Target, the probable septum site-determining protein MinC from Pseudomonas fluorescens: MSQTEPLDQDPVFQLKGSMLAITVLELARNDLDALDRQLAAKVALAPNFFNNAPLVLALDKLPAGQGVIDLPGLMRVCRSHGLRTLAIRASRIEDIAAAIAIELPVLPPSGARERPLEPLVGEEKKKPEKPPEPTIKPTKIITSPVRGGQQIYAQGGDLVVISSVSPGAELLADGNIHVYGPMRGRALAGIKGDTKARIFCQQLTAELVSIAGQYKVSEDLRRDPLWGASVQVNLSGDVLNIIRL

Starting design, a 69-residue minibinder: SAFRLRFIFVFFAFDSGSEEEGRRDEREARRQLDAQLRFARAAGDDELARETRASFNRALRRFRAFAAR

The predicted pose of the binder on its target:
């Protein structure tokens, strides 16, 4: 008797739903000493309640002007009280980049679950008035494939990848990004606010493209007539334009 | 205050199967809810308690709908 379909007899896997209880810490100020003291007070209300508790650090509720968040320090303070950080929730580009640098997942900002993924919704900013320092930084050139989970950051300049970029890979640059090959990952150009930065790729198959905090995700990119084509991406006002090369 | 706490229950699908876990998962989630509600009471935080219960009920509805497939 021959068997013709494995689905009826021996499935390789099943999708299972589950419920996970998660603690969310919404940071209100950039003050690690106050955080430490106030967490200690909460722990005292129920000793062991926070032991090995899965934690999301929400950085999207911080007021403006809090400066740079020491993400590893924030995680260490929380861990000293038993809280194990699984991800952050963030909107500022610098916080997202900090999480990526330590391979920490980033969740979209509060209330964004009903929307397309918008992991890099930065504050809308005017271009800085100061002229940039005339410093020539070497272009960072990568000639090997960029695999899922890898992050390449070209600080102070441009990034050129002469190879393929896999899903889950991430390219960041203060300047332009060039991908001479399939671009299947995420590309974030002008991450410090350079609205004149551009992204160039041989095949637009990206999960996300961003220039100076304005972005499009895969769902939007797939609807573009130039999906899969050789393109440049630029920013005009608040609008990302995709143009055939 | 330097921070605010929220407790949420998240429904999500896993890629690997364990058919026996469905009812165990629901009972564990109820134990976690009870512990979180006790913490909220000790903290005198009625809003935290209400939000936590609402999050549990939303996740439970999604869990039960998924398990019925």
């Amino acid at each position: 008797m021959s068997q013709t379909e494995p689905l009826d007899q021996d499935p390789v896997f099943q999708l299972k739903g589950s419920m996970l209880a998660i603690t969310v810490l919404e940071l209100a100020r950039n003050d690690l000493d106050a955080l430490d003291r106030q967490l200690a007070a909460k722990v005292a209300l129920a000793p062991n309640f926070f032991n090995n508790a899965p934690l999301v650090l929400a950085l999207d509720k911080l007021p403006a002007g809090q400066g740079v968040i020491d993400l590893p320090g924030l995680m260490r303070v929380c861990r000293s009280h038993g809280l194990r950080t699984l991800a952050i929730r963030a909107s500022r580009i610098e916080d997202i980049a900090a999480a990526i640098a330590i391979e920490l997942p980033v969740l979209p900002p509060s209330g964004a679950r009903e929307r397309p993924l918008e992991p890099l919704v930065g504050e809308e900013k005017k271009k800085p008035e100061k002229p940039p320092e005339p410093t020539i930084k070497p272009t960072k050139i990568i000639t090997s494939p960029v695999r899922g989970g890898q992050q390449i950051y070209a600080q102070g300049g441009d990034l050129v990848v002469i190879s393929s970029v896999s899903p889950g890979a991430e390219l960041l640059a203060d300047g332009n990004i060039h991908v001479y090959g399939p671009m299947r990952g995420r590309a974030l150009a002008g991450i410090k606010g350079d609205t004149k930065a551009r992204i160039f790729c041989q095949q637009l198959t990206a999960e996300l493209v961003s220039i100076a905090g304005q972005y499009k995700v895969s769902e939007d990119l797939r609807r573009d007539p130039l999906w899969g084509a050789s393109v440049q991406v630029n920013l005009s006002g608040d609008v990302l334009n995709i143009i055939r090369l | 205050s330097a921070f605010r706490l929220r407790f949420i229950f998240v429904f999500f699908a896993f890629d690997s199967g364990s058919e026996e876990e469905g009812r165990r998962d629901e009972r564990e989630a109820r134990r976690q809810l009870d512990a979180q509600l006790r913490f909220a009471r000790a903290a005198g935080d009625d809003e935290l308690a209400r939000e936590t219960r609402a999050s549990f009920n939303r996740a439970l509805r999604r869990f039960r709908a998924f398990a019925a497939r």

The site ran along the MinC strand from S18 to L27 and took in its flanking loops and a helical surface bearing L35, Q38, L39, K42, L45, F49 and F50. The binder's strand paired with the target strand through backbone hydrogen bonds. Binder F3, L5, F7 and F39 lay against the helical surface, and both binder helices reached target M19.

All structures and effects described here were computed, and none was measured in an experiment. Each design was built on and compared with the baseline, the best design up to that point. Mutations always refer to the binder.

The first design combined R4F, F39L and F66T. Binder R4 had paired with the backbone of target E26, F39 had rested against target K42, L45, F49 and F50, and F66 had grazed target G17. The set was predicted to be deleterious and was dropped. Binder F4 added contact with target A28, while L39 reached target A46 but gave up K42 and L45. Leucine may have covered the helical surface less well, though its effect was not isolated.

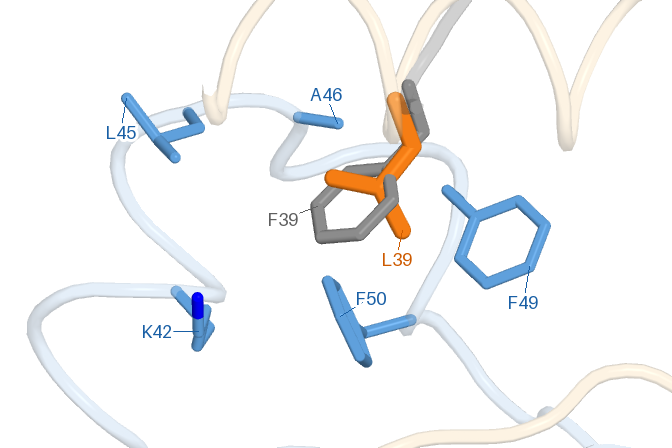
F39L with target K42, L45, A46, F49 and F50, showing the old side chain in gray, the new one in orange and target residues in blue. Dashes in these pictures mark polar contacts in a single prediction; a bond that most other predictions lack is treated as absent in the text.

S18K, G22Q and F56L came next. Of the original residues, only F56 in the second helix had a consistent target partner, M19. The result was predicted to be neutral, leaving the baseline unchanged. Binder K18 and Q22 stayed off the interface and L56 only brushed target M19, which suggested that a ring at position 56 was dispensable.

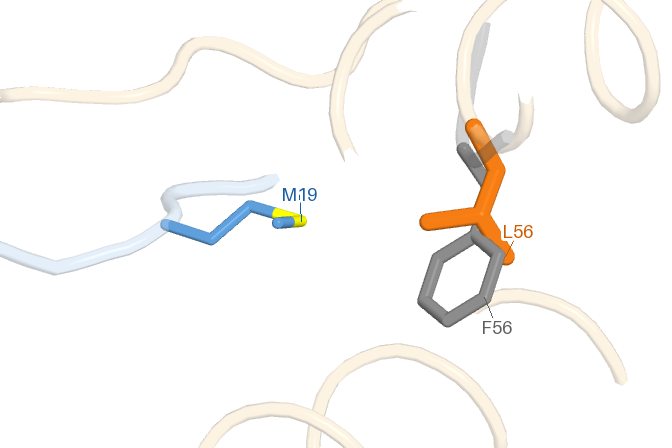
F56L beside target M19.

D25H and Q32Y altered the first helix, where D25 had skimmed target G17 and S18 and Q32 had leaned on target A21. This design ranked about level with the baseline and was not kept. Both new side chains made much the same contacts as the old ones, so the rings apparently found little extra surface to cover.

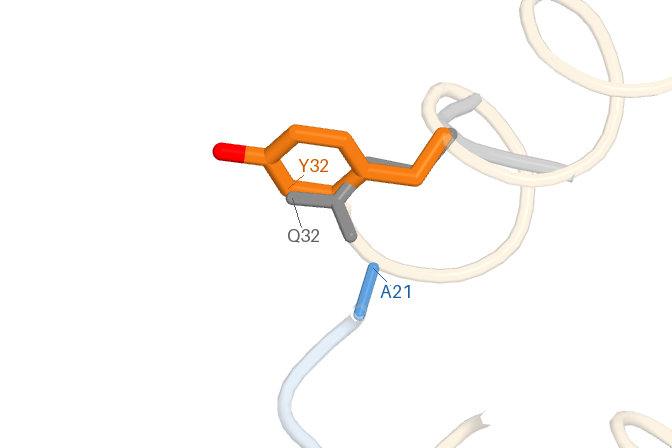
Q32Y near target A21, with the old binder superposed on the new pose.

F11V and F12V replaced neighboring aromatics at the end of the binder strand. F11 had contacted target G17, while F12 had lain on target L20 and paired with the backbone of target S18. Together they were predicted to boost binding, and the design became the baseline. Binder V12 preserved both interactions, and V11 lightly touched target S18 and M19. Valine's preference for strands may have helped, but the contacts alone did not explain the gain.

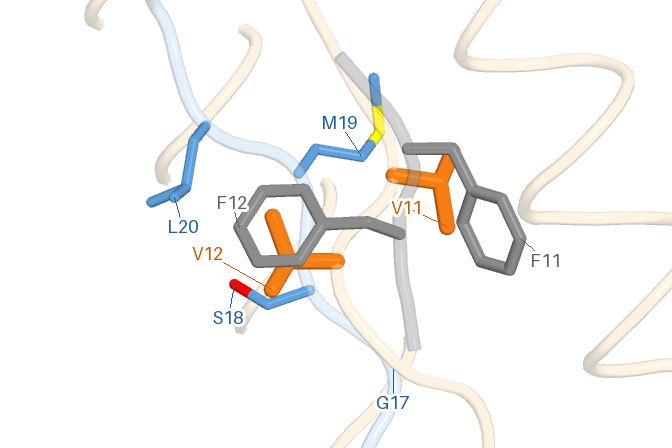
F11V and F12V alongside target G17, S18, M19 and L20.

V10W was paired with A13I. Binder V10 had bonded to the backbone of target L20 and touched I22, and A13 had only grazed target G17. The pair ranked worse and was discarded. Binder W10 extended to target V56 and L107, but V12 lost its contact with target L20. Added bulk at either position may have disturbed the fit at this end of the strand.

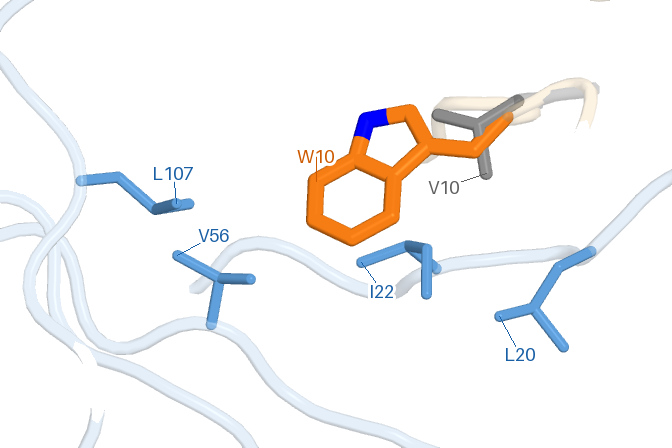
V10W among target L20, I22, V56 and L107.

A2I was made alone. The alanine had sat against target A34, its backbone hydrogen-bonded to target A28, R29 and Q38. The mutation was predicted to be harmless but was not adopted. Isoleucine spread onto target R29, D31, L35 and Q38 and lost the backbone bond to R29, so the gain and loss may have canceled.

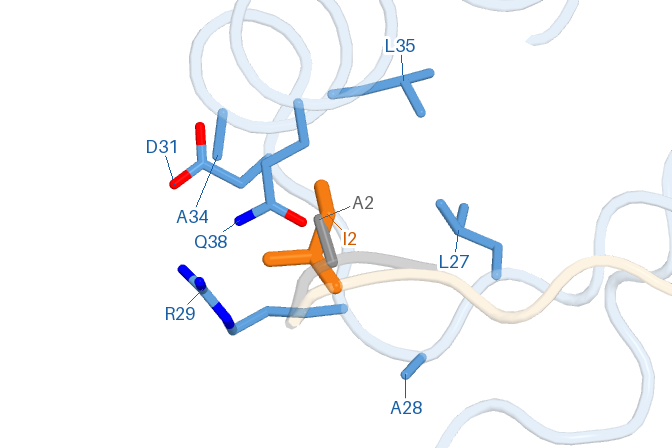
A2I with target A28, R29, D31, A34, L35 and Q38.

Another design carried D15E, D25V and Q36F. Binder D15 had made glancing contact with target L15 to G17, D25 had done so with target G17 and S18, and Q36 had rested on target F49. The combination was predicted to be beneficial, and all three mutations were carried forward. Binder V25 now nestled against target S18 and M19, F36 spanned target A21 and F49, and E15 behaved much as the aspartate had. Better nonpolar coverage of the target strand was a plausible cause, although no mutation was tested separately.

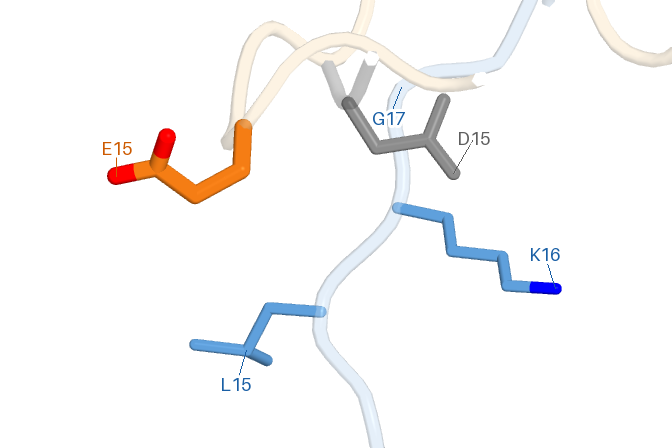
D15E next to target L15, K16 and G17.

S1Q, I8E and V10L followed. Binder S1 had hovered by target A28, R29 and Q38, I8 had covered target I22 and V24, and V10 had paired with the backbone of target L20. The ranking hardly moved, and the baseline stood. Binder E8 retained the isoleucine's contacts and formed a salt bridge with target R89, L10 leaned on target L20, and Q1 stayed peripheral. The salt bridge may have offset the cost of placing a charge by nonpolar residues.

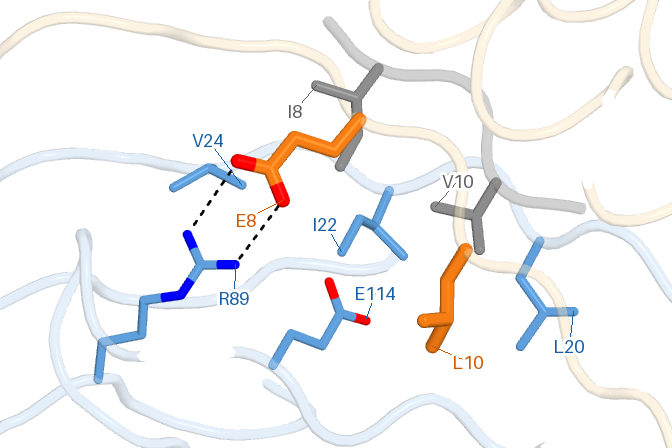
I8E and V10L with target L20, I22, V24, R89 and E114.

F63M changed a second-helix residue that had lain over target S18 and M19. It probably ranked worse and was left out. Methionine held on to target M19 but not S18, and binder L60 also lost touch with M19. A flat, rigid ring may have filled this space better than a flexible chain.

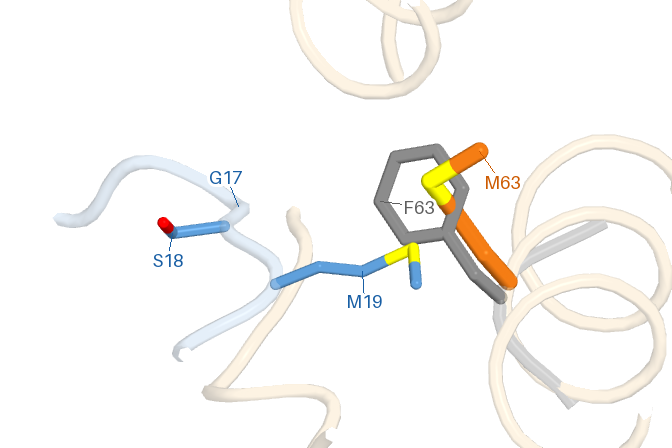
F63M facing target G17, S18 and M19.

A29T changed a first-helix residue that had sat directly against target M19. It was predicted to be strongly deleterious and was rejected. The complex could not be modelled with confidence, so there were no new contacts to interpret. Threonine is larger than alanine and less suited to helices, and either property could have upset the fit around target M19.

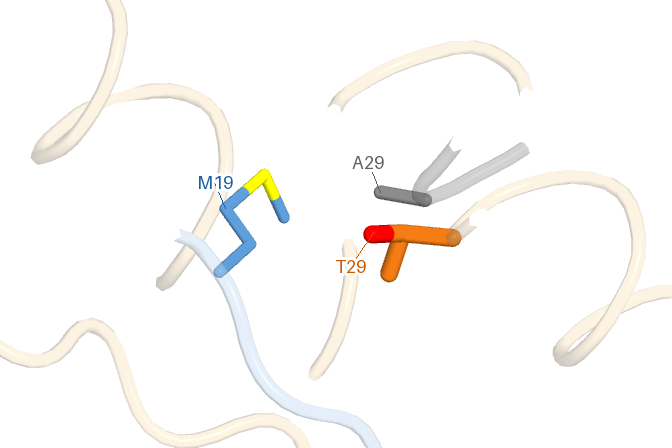
A29T shown with target M19.

F9Y, V12A and S18G were introduced together. Binder F9 had touched target A21 and V12 had touched target L20, whereas the binder's own S18 had no lasting contact. The design was predicted to diminish binding and was not retained. Binder Y9 added target M19, while A12 kept its backbone pairing but no longer reached target L20. Alanine may have been too short there, though the new hydroxyl or the more flexible loop could also have contributed.

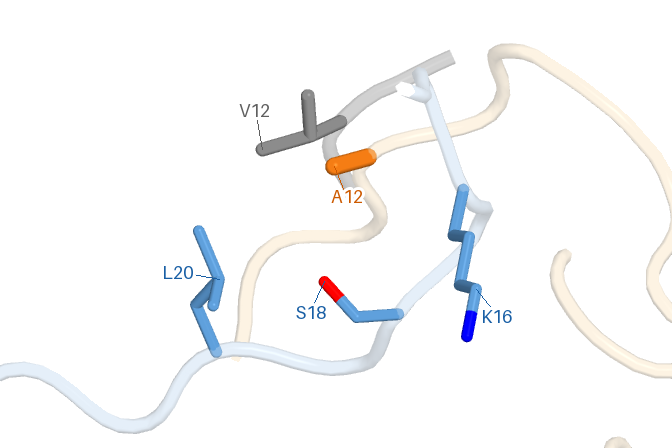
V12A near target K16, S18 and L20.

S1Q appeared again, this time with F36D. Binder S1 had been loosely associated with target A28, R29 and Q38, and F36 had covered target A21 and F49. This pair was predicted to be harmful, so the baseline stayed. Binder Q1 remained marginal, and D36 kept target F49 but lost A21. Because S1Q had been part of a neutral design, the likelier cause was a carboxylate lying against a nonpolar patch.

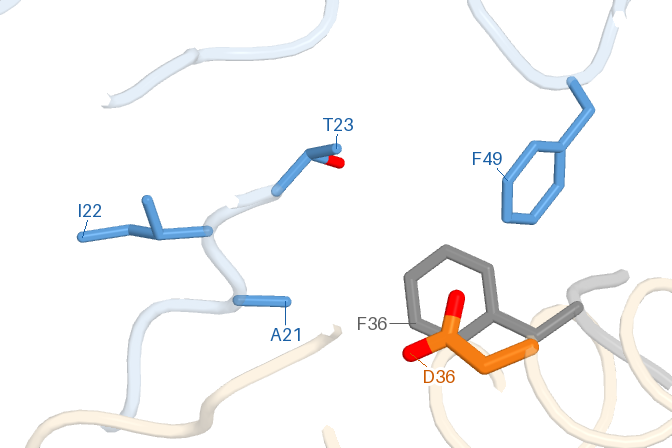
F36D opposite target A21, I22, T23 and F49.

A2M and A43I enlarged two alanines. Binder A2 had touched target A34 and bonded to A28, R29 and Q38, while A43 had just reached target L45. The design ranked worse and was set aside. Binder M2 made the same exchange of contacts as isoleucine had, and I43 settled on target L45. Meanwhile binder L5 lost target F50, and F39 lost target K42. The larger side chains may have eased their neighbors off the helical surface.

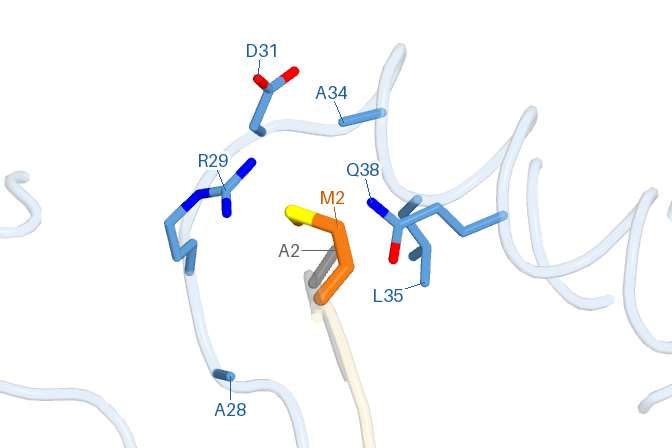
A2M amid target A28, R29, D31, A34, L35 and Q38.

A2L, R6L and A35L placed leucine at three positions. Binder A2 had been bonded to the target loop at A28 and R29, R6 had paired with target V24 and formed a salt bridge with target E26, and A35 had brushed target F49. The design ranked far worse and was abandoned. No reliable binding mode emerged. Removal of the salt bridge and crowding near target F49 were both possible causes, but could not be told apart.

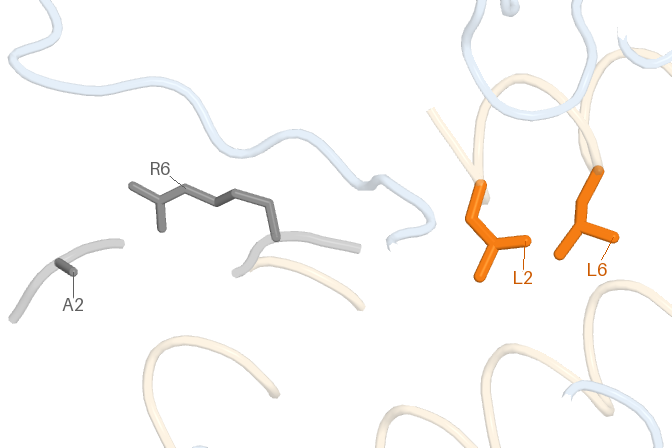
A2L and R6L, with the old binder overlaid on the new pose.

S1D, A2N and R4D all fell near the binder's N terminus, where S1 and A2 had adjoined target A28, R29 and Q38 and R4 had paired with the backbone of target E26. They were predicted to diminish binding greatly, and none was kept. The backbone bonds survived, and binder N2 even added hydrogen bonds to target R29 and D31. However, binder D4 put a negative charge close to target E26, making repulsion a reasonable, if unproven, explanation.

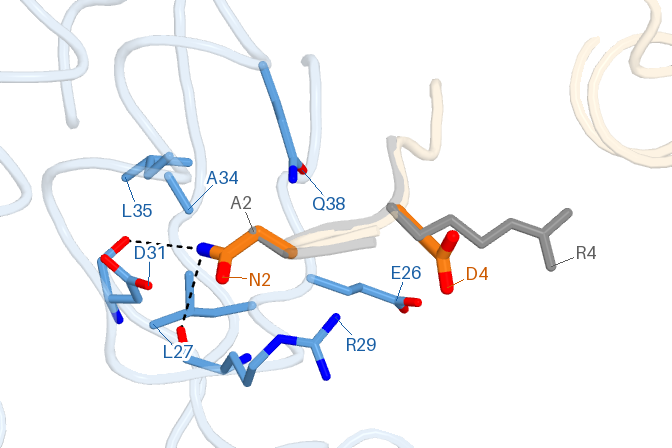
A2N and R4D with target E26, R29, D31, A34 and Q38.

S1L changed only the terminal serine, which had made light contact with target A28, R29 and Q38. It was predicted to be very harmful and was not carried forward. The binder shifted, with L1 taking the site on target L25, L35, Q38 and L39 that F3 had occupied. Binder A2 now paired with target E26 instead of A28 and R29, and F3 moved to target T23 and F50. The leucine seemed to compete for the phenylalanine's site and pull the strand out of register.

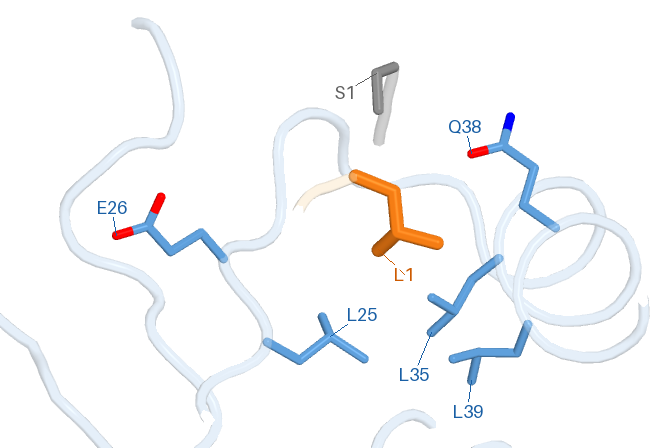
S1L with target L25, E26, L35, Q38 and L39, the old binder superposed on the new pose.

A13G removed a methyl group just past the binder strand, at a residue with no persistent target contact in this baseline. The mutation was predicted to be helpful and joined the baseline. Binder G13 itself only skimmed target L15, K16 and G17, but F14 gained a backbone bond to target L15 and V12 closed onto target S18. Glycine's conformational freedom likely let the binder loop follow the target more closely.

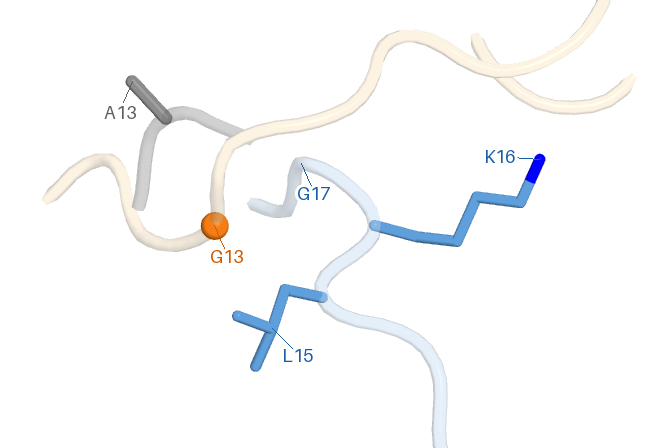
A13G beside target L15, K16 and G17.

S18D, Q32S and F36R were then combined. Binder S18 had been off the interface, Q32 had touched target A21, and F36 had covered target A21 and F49. This design ranked worse and was dropped. Binder D18 found no partner, S32 scarcely reached target A21, and R36 kept both of the ring's contacts. Farther away, binder F14 lost its hold on target L15. A charge on the nonpolar patch may again have been costly, as may the shorter side chain at position 32.

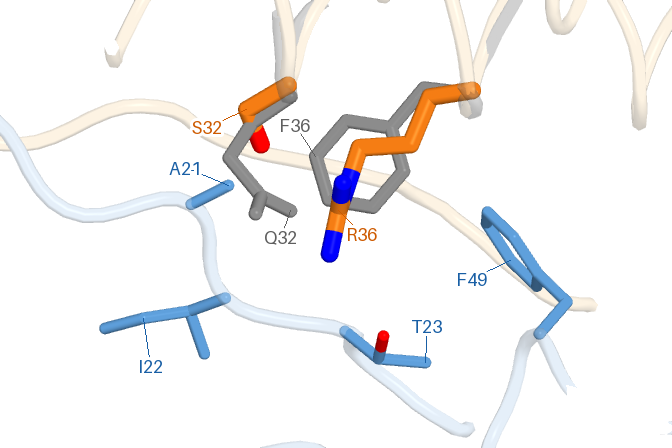
F36R and Q32S across from target A21, I22, T23 and F49.

F36Q restored the starting glutamine and was accompanied by A42L. Binder F36 had contacted target A21 and F49, and A42 had grazed target L45. The predicted effect was neutral, and the baseline was retained. Binder Q36 touched only target F49, while L42 and F39 both gained contact with target L45. Either that compensated for the missing ring, or the ring had contributed little to the earlier gain.

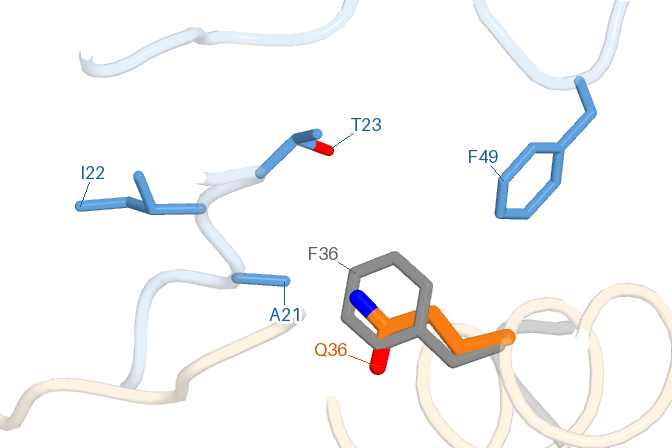
F36Q with target A21, I22, T23 and F49.

The best design overall carried F11V, F12V, A13G, D15E, D25V and Q36F. It ranked far better than the start, and its interface was predicted with confidence.

Final sequence: SAFRLRFIFVVVGFESGSEEEGRRVEREARRQLDAFLRFARAAGDDELARETRASFNRALRRFRAFAAR

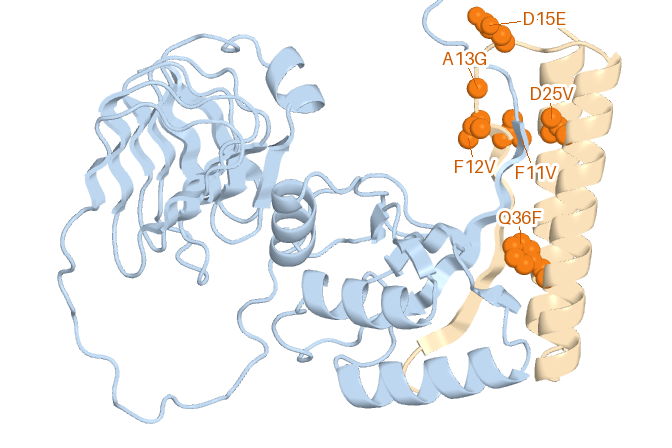
The whole final complex, with the target in pale blue, the binder in pale orange and side chains that differ from the start as orange spheres.

Overall, the predictions favored a binder whose backbone paired in register with MinC from L15 to R29. At one end, binder F3, L5, F7 and F39 supplied large nonpolar side chains to the helical surface, and R6 formed a salt bridge with target E26, though none of these was varied alone. At the other end, the preference was for valines at binder positions 11 and 12, with V12 still reaching target L20, followed by glycine at 13.

Around target M19, the predictions favored a nonpolar enclosure made of binder V25, a small A29, L60 and probably an aromatic ring at 63, with either phenylalanine or leucine at 56. By target A21 and F49, they favored an uncharged residue at binder position 36. The clearest things to avoid were threonine at binder position 29 and a leucine at position 1 that could displace F3. Evidence from combined mutations also argued against an acidic residue beside target E26, a charge of either sign at binder position 36, and tryptophan at 10 together with isoleucine at 13.